Mutating a minibinder against histone deacetylase 6

The target is histone deacetylase 6 from Ecdysozoa, possibly a single domain of it.

Target sequence: MYAVVPLEWCPHLTQVTDVPVSGLKTSQPCEECQDHSENWVCLTCYKVLCGRFVNEHMLMHGITNEHYMVLSLSDLSVWCYSCDAYIHHSILHEVKRAAHLDKFGMDIPS

Starting minibinder: QPPQKRTPLTKKQKKIVFDYYAKGISVVNLPLVENGKLVGMVVMPPDEDYDIEKEYQEYLKNQ

Predicted structure:
Amino acid sequence: MYAVVPLEWCPHLTQVTDVPVSGLKTSQPCEECQDHSENWVCLTCYKVLCGRFVNEHMLMHGITNEHYMVLSLSDLSVWCYSCDAYIHHSILHEVKRAAHLDKFGMDIPS
Amino acid sequence: QPPQKRTPLTKKQKKIVFDYYAKGISVVNLPLVENGKLVGMVVMPPDEDYDIEKEYQEYLKNQ
Repeated sequence: MYAVVPLEWCPHLTQVTDVPVSGLKTSQPCEECQDHSENWVCLTCYKVLCGRFVNEHMLMHGITNEHYMVLSLSDLSVWCYSCDAYIHHSILHEVKRAAHLDKFGMDIPS
Repeated sequence: QPPQKRTPLTKKQKKIVFDYYAKGISVVNLPLVENGKLVGMVVMPPDEDYDIEKEYQEYLKNQ
């Protein structure tokens, strides 16, 4: 394990929408290529798409739709494509909690 | 996919993280706070073969 230094704020936090009523499925495959190995969820529209170790469908989605806020379903970190940084902010608590509960069956400390 | 702005955990940070781990408390994205300021956040390597228990056992050997 390692440490990253996140930004505590980013102008794209306004793109983060409420967690879907159906919740999150952290085992969901990429919607474009069906790969299971390394996926992200878009925090604007909640599409699940693969990262750079697969086919980079999430990056392409983010550029095309201007959706820059994404959560890793592998490590639950949040990245902003526009700011090129990890983001840590209180508005992300709910989506991180929902992802953590689905993945590990327990709540995450805030 | 993000550019990796990774740093090794300090000895003090490892102690905090593994004290939580030993209690069965999740350390996924654990905030690292020093003097009331956020100075980092714990990230697990995305590698399939990453094993936090193996890293914990190595930490215990080096105390």

All structures and effects described here come from computational prediction, and none has been confirmed by experiment.

1. Q4N, in the binder's N-terminal loop, makes the modelled interaction stronger. Neither Gln4 nor the shorter Asn4 touches the target steadily, and binder Gln1 and Val43 lose their packing against target Tyr81 and Tyr2, respectively, so the contacts do not explain the gain. This variant becomes the reference.

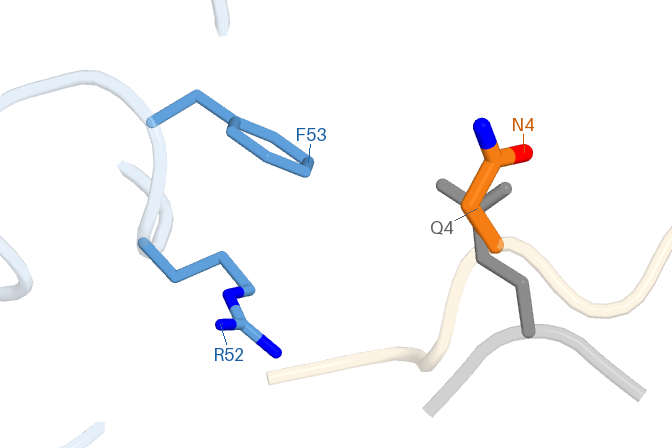
Q4N near target Arg52 and Phe53, with the old side chain in gray, the new one in orange and target residues in blue. Throughout, dashed lines are the polar contacts of just the one model drawn; a bond that most other predictions lack is treated as absent in the text.

2. P3R, in the same loop, leaves the ranking essentially unchanged. Pro3 has no lasting contact, and the long arginine only grazes target Phe53, apparently too lightly to matter. The reference stays.

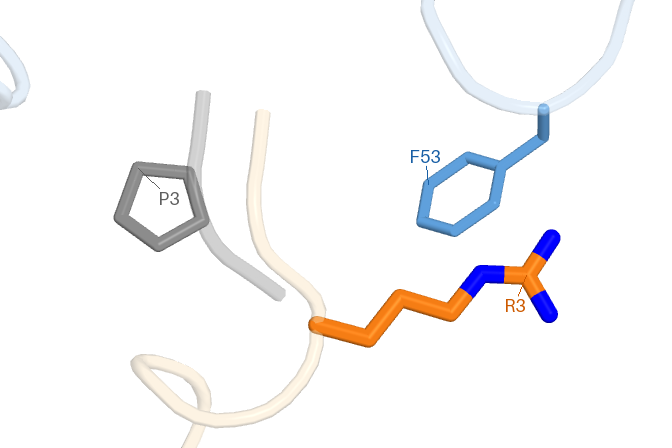
P3R beside target Phe53, with the old binder laid onto the new pose.

3. L32V, in the binder's first strand, is expected to hurt. Leu32 just reaches target Ala3, whereas valine falls short. Binder Asn29 also loses its hydrogen bond to the target Ser77 backbone, and binder Met41 comes off target Val4. Leucine may help position these other residues, and it is kept.

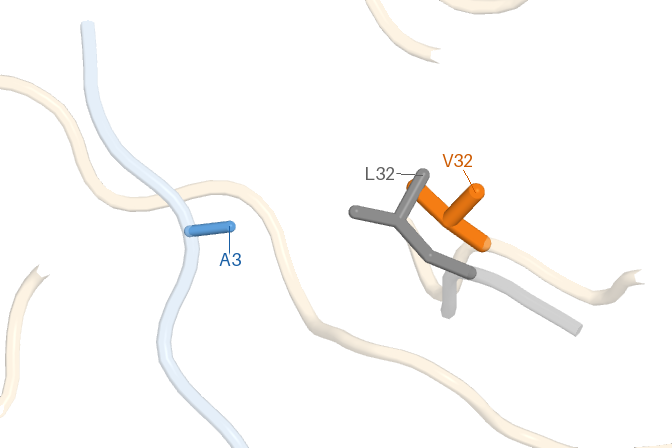
L32V and target Ala3.

4. With V17S in the first helix and N29H in the first strand, the variant ranks far lower. In the reference, Val17 packs against target Met1, while Asn29 hydrogen-bonds to target Lys96 and the backbone of Asp75 and Ser77, and rests on Leu76. The variant cannot be placed on the target with confidence. Either the loss of a hydrophobic side chain or the swap of an amide for a bulkier ring could be responsible, and both mutations are dropped.

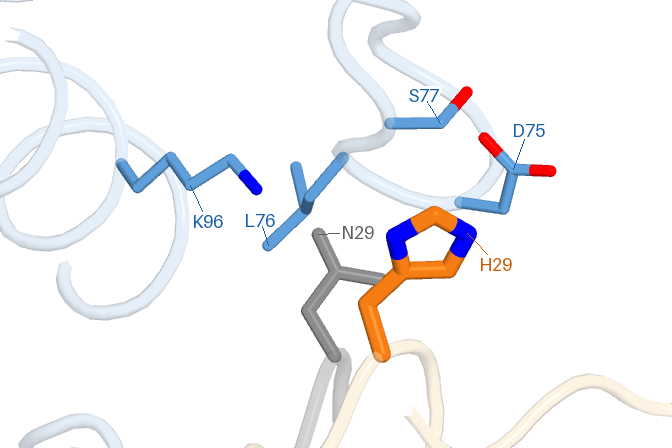
N29H with target Asp75, Leu76, Ser77 and Lys96.

5. N29E makes the modelled interaction much weaker. Glu29 forms a salt bridge with target Lys96 and packs against Leu76 and Ser77, but the hydrogen bonds to the target backbone are gone. An asparagine amide can donate to backbone carbonyls and a carboxylate cannot, which may be why the salt bridge fails to compensate. Asn29 stays.

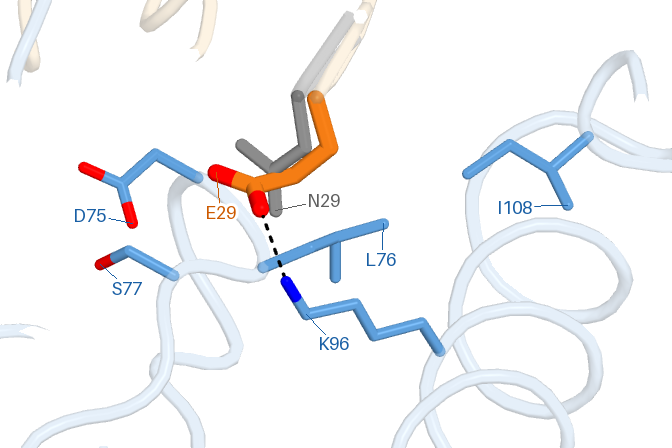
N29E with target Asp75, Leu76, Ser77 and Lys96.

6. Together, M41E in the second strand and M44V in the following loop rank higher. Glu41 preserves the backbone pairing with target Val4 and the packing on Pro6. Where methionine packed on target Val4 and His88, glutamate hydrogen-bonds to His88 and forms a salt bridge with Lys96. Val44 lies against target Met1, as Met44 did. Elsewhere, binder Pro31 settles on target His88 and binder Arg6 and Val43 gain contacts with target Tyr2, while binder Asn29 releases Ser77 and Lys96 and Val42 loosens from Met1. An acid plausibly suits this histidine and lysine, though the mutations cannot be credited separately. Both join Q4N in the new reference.

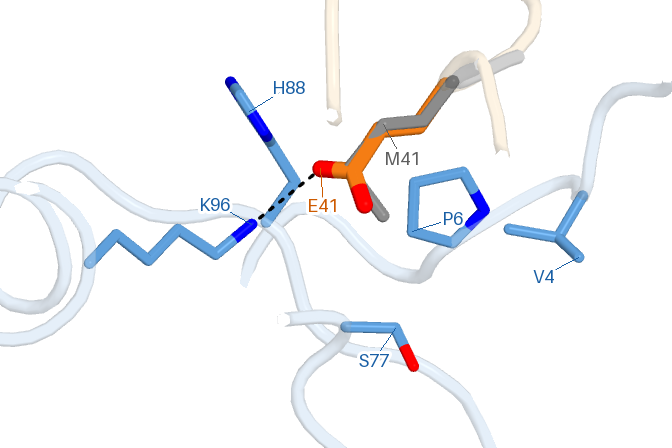
M41E with target Val4, Pro6, His88 and Lys96.

7. T7S, in the N-terminal loop, has no appreciable predicted effect. Serine repeats threonine's hydrogen bonds to the target Ala3 backbone, including the main-chain pairing, so the methyl group seems dispensable. Some binder packing around target Met1 and Tyr2 fades without evident cost. The reference keeps Thr7.

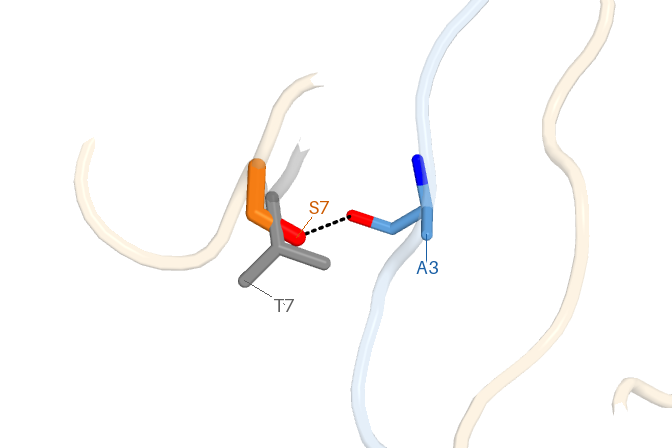
T7S against target Ala3.

8. P2Q, near the binder's N-terminus, ranks lower. Pro2 rests on target Trp79, a favorable meeting of proline and aromatic rings, whereas the flexible glutamine finds no steady partner. Binder Asn29 also trades the target Asp75 backbone for Lys96, and binder Pro31 leaves target His88. Pro2 is retained.

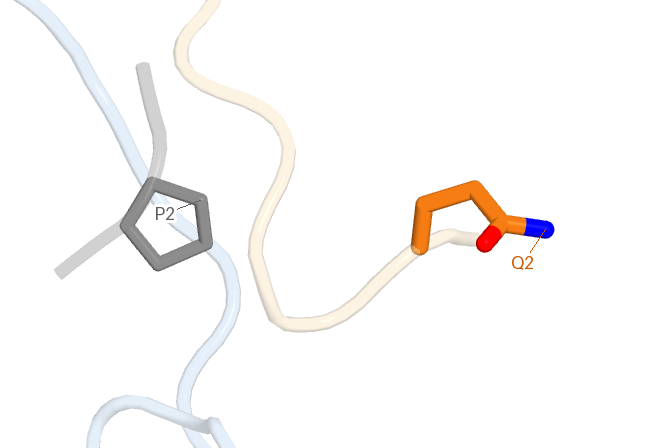
P2Q, with the old binder laid onto the new pose and no target residue close enough to draw.

9. V28I, in the loop before the first strand, is expected to hurt badly. Isoleucine meets the same target residues as valine, Leu76, His100 and Phe104, and the only contact lost is between binder Pro31 and target His88. The site may have no room for an extra carbon, but the contacts hardly account for so large a drop. Val28 stays.

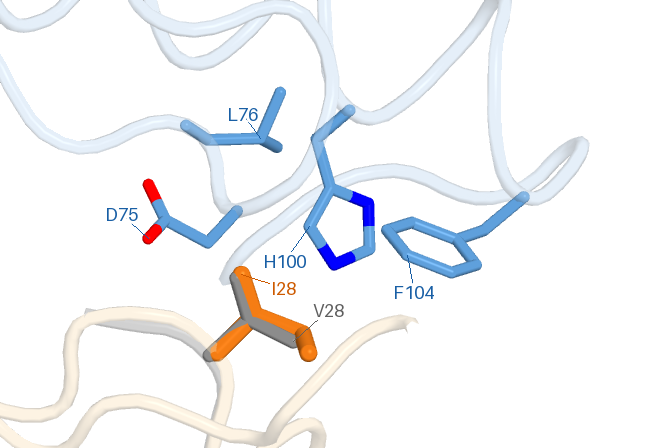
V28I among target Leu76, His100 and Phe104.

10. The modelled interaction gets much weaker with P45A, in the loop after the second strand. Pro45 packs against target Met1 and Tyr2, while alanine only brushes Tyr2, and the binder shifts. Binder Asn4 picks up contacts with target Val4, Val5 and Tyr86, but binder Thr7 loses a hydrogen bond to Ala3, Val28 leaves His100 and Asn29 releases Asp75. The proline ring probably supplies both packing surface and stiffness, and it is kept.

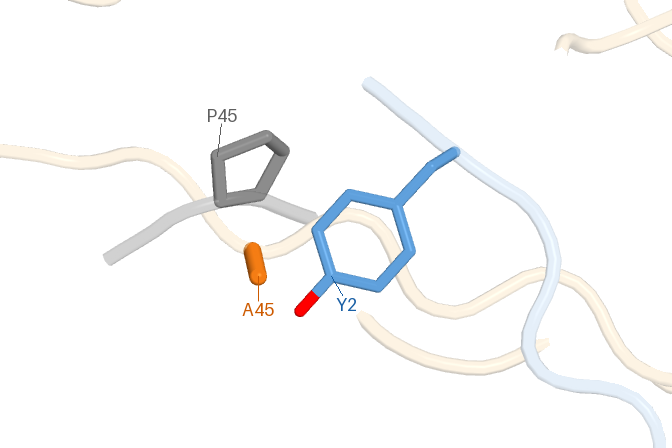
P45A beside target Tyr2, with the old binder laid onto the new pose.

11. Combining V28P and E41Q gives a variant that ranks far lower. No reliable binding arrangement emerges, so there are no new contacts to interpret. Proline constrains the loop where Val28 meets target Leu76, His100 and Phe104, and glutamine lacks the charge for Glu41's salt bridge with target Lys96. Either could contribute, and neither is adopted.

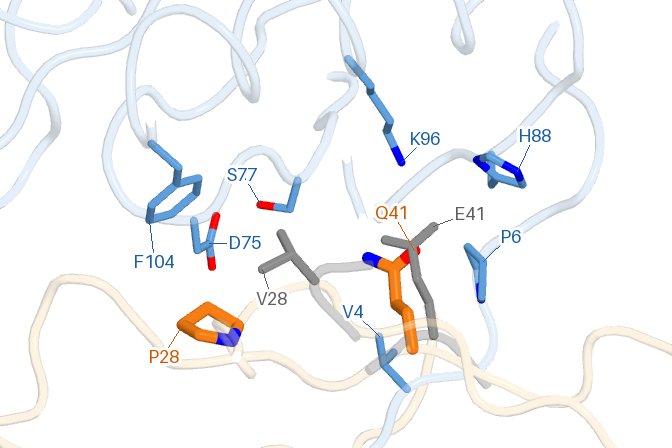
V28P and E41Q with target Val4, Pro6, His88, Lys96 and Phe104.

12. L38V in the second strand, paired with Y50L in the loop before the second helix, greatly weakens the modelled interaction. Leu38 lies across target Pro6, Glu8 and His88, and the shorter valine holds none of them. Leu50 still packs on target Met1 but has no hydroxyl, and Tyr50's hydrogen bond to that residue's backbone disappears. Binder Val28, Asn29 and Pro31 also lose their respective contacts with target His100, Asp75 and His88. With losses at both mutated sites, the cost cannot be assigned to one. The reference is unchanged.

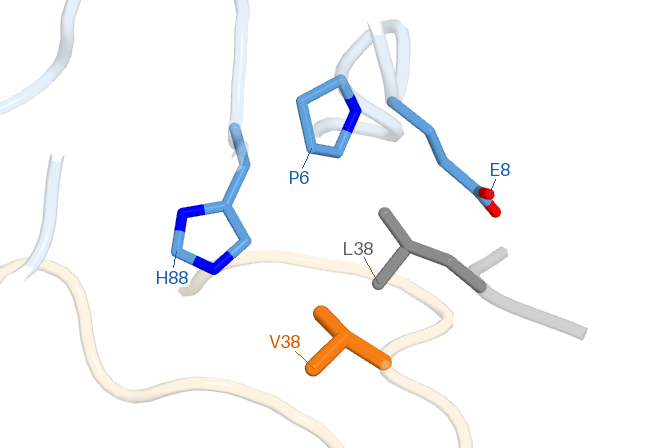
L38V with target Pro6, Glu8 and His88.

13. T7F with V42W, in the N-terminal loop and second strand, is expected to hurt severely. In the reference, Thr7 hydrogen-bonds to the target Ala3 backbone and Val42 lightly touches target Met1, Tyr2 and Ala3. The variant has no dependable placement. Large aromatics may crowd this stretch of target backbone, and phenylalanine also lacks the hydroxyl shared by threonine and serine. Both mutations are discarded.

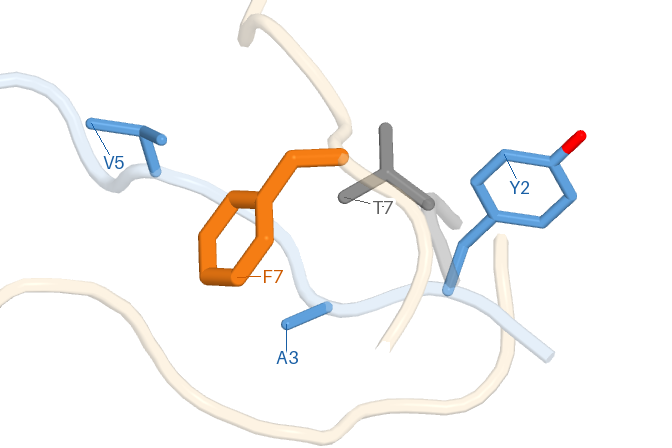
T7F with target Tyr2, Ala3 and Val5.

14. With L38Y and Y50W, the variant ranks lower. Tyr38 keeps target Pro6 and His88 but misses Glu8, and Trp50 packs on target Met1 without the backbone hydrogen bond. Binder Pro31 and Glu41 lose their contacts with His88, and binder Pro46 leaves target Ser74. The penalty is milder than with Val38 and Leu50, perhaps because larger side chains preserve more packing. Leu38 and Tyr50 remain.

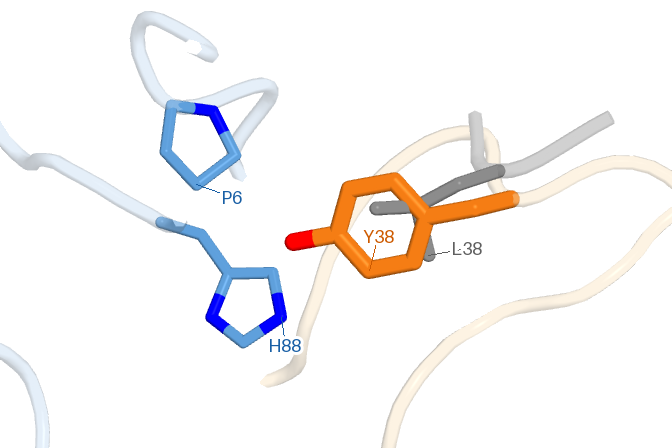
L38Y with target Pro6 and His88, the old binder laid onto the new pose.

15. K5E, in the N-terminal loop, makes the modelled interaction far weaker. Lys5 lays its long side chain against target Trp79 and Tyr86 and hydrogen-bonds to the Asp84 backbone. Glutamate gives all this up and only skims target Ala3 and Val4, while binder Asn29 and Pro31 lose target Asp75 and His88. Aromatic faces and a backbone carbonyl suit a cation much better than an anion, which likely explains the drop. Lys5 is kept.

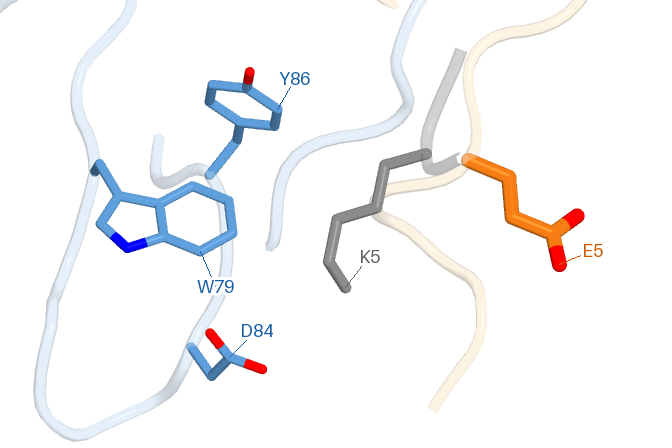
K5E with target Trp79, Asp84 and Tyr86.

16. I25N and S26A, in the loop after the first helix, together rank much lower. Asn25 packs on target Pro109, which Ile25 only grazed. Ala26 cannot make serine's hydrogen bond to target His100 and lies against Phe104 instead. Binder Val28 moves from His100 toward Asp75, and binder Asn29 and Pro31 again lose Asp75 and His88. The missing hydroxyl is a plausible cause, but Asn25 may share the blame. Neither mutation is carried forward.

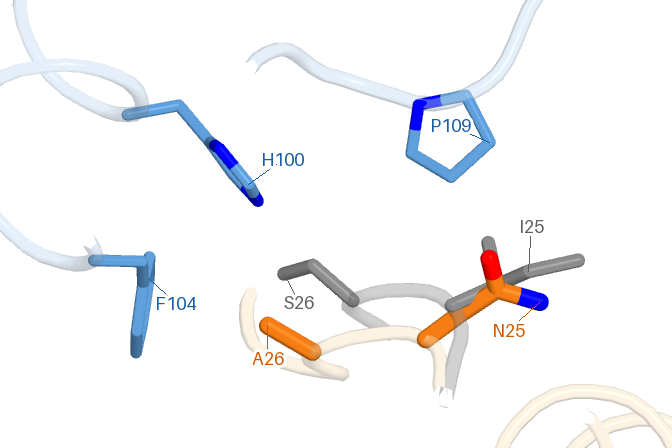
I25N and S26A with target His100, Phe104 and Pro109.

17. S26D on its own is expected to hurt greatly. Aspartate, like alanine, loses the hydrogen bond to target His100 and ends up against Phe104, a poor neighbor for a carboxylate. Binder Val28, Asn29 and Pro31 rearrange as in the previous variant. The shared pattern suggests that serine's small hydroxyl holds this loop in place, and Ser26 stays.

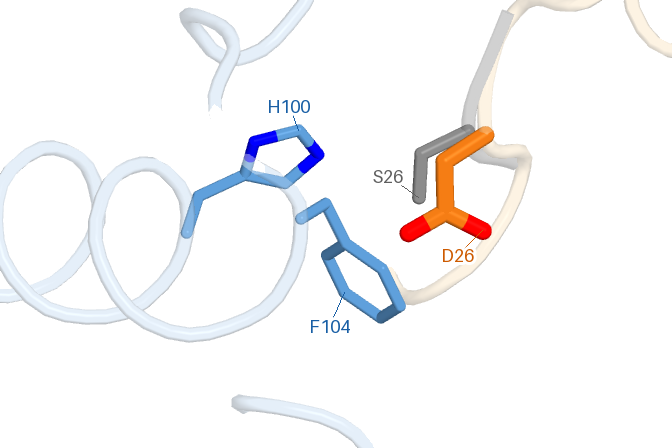
S26D with target His100 and Phe104.

The best design is variant 6, which carries Q4N, M41E and M44V. It ranks far higher than the start, and its interface is predicted with confidence.

Final sequence: QPPNKRTPLTKKQKKIVFDYYAKGISVVNLPLVENGKLVGEVVVPPDEDYDIEKEYQEYLKNQ

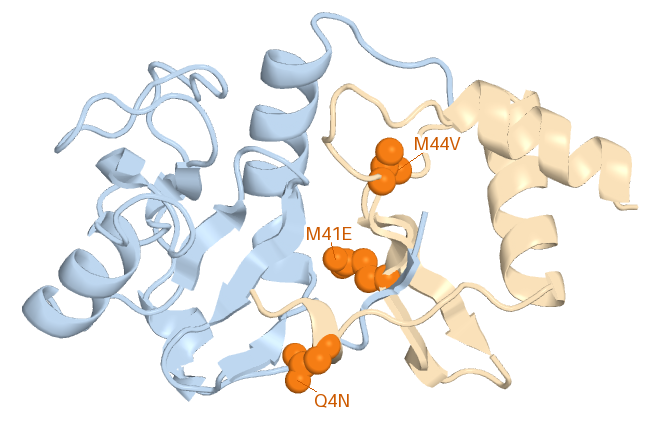
The final complex, with the target in pale blue, the binder in pale orange and the side chains that differ from the start as orange spheres.

The predictions favor a binder that wraps the target's N-terminal segment. Binder Thr7, Glu41 and Val43 pair with the backbone of target Ala3, Val4 and Tyr2, respectively, and position 7 accepts either threonine or serine. Binder Leu9, Val17, Phe18, Val44, Pro45, Tyr50 and Ile52 surround target Met1, with Tyr50 and Glu55 hydrogen-bonding to its backbone. Proline is preferred at 45, and leucine at the nearby position 32.

Around that core, the favored binder has Pro2 and a cationic Lys5 for target Trp79 and Tyr86, a small hydroxyl at 26 for His100, valine at 28 for Leu76 and Phe104, and an amide at 29 for the Asp75 backbone. Leucine at 38 and an acid at 41 appear to suit target Pro6, His88 and Lys96, although both were changed only alongside other positions. Asn4 is favored for no evident reason, and position 3 tolerates arginine.

The predictions argue against acids at binder positions 5, 26 and 29, extra bulk at 28, and large aromatics at 7 and 42 together. They also argue against trading established hydrogen bonds for new contacts without checking the rest of the interface: many lower-ranked variants lose the Asn29 bond to target Asp75 or the Pro31 contact with target His88, even when the mutation lies elsewhere.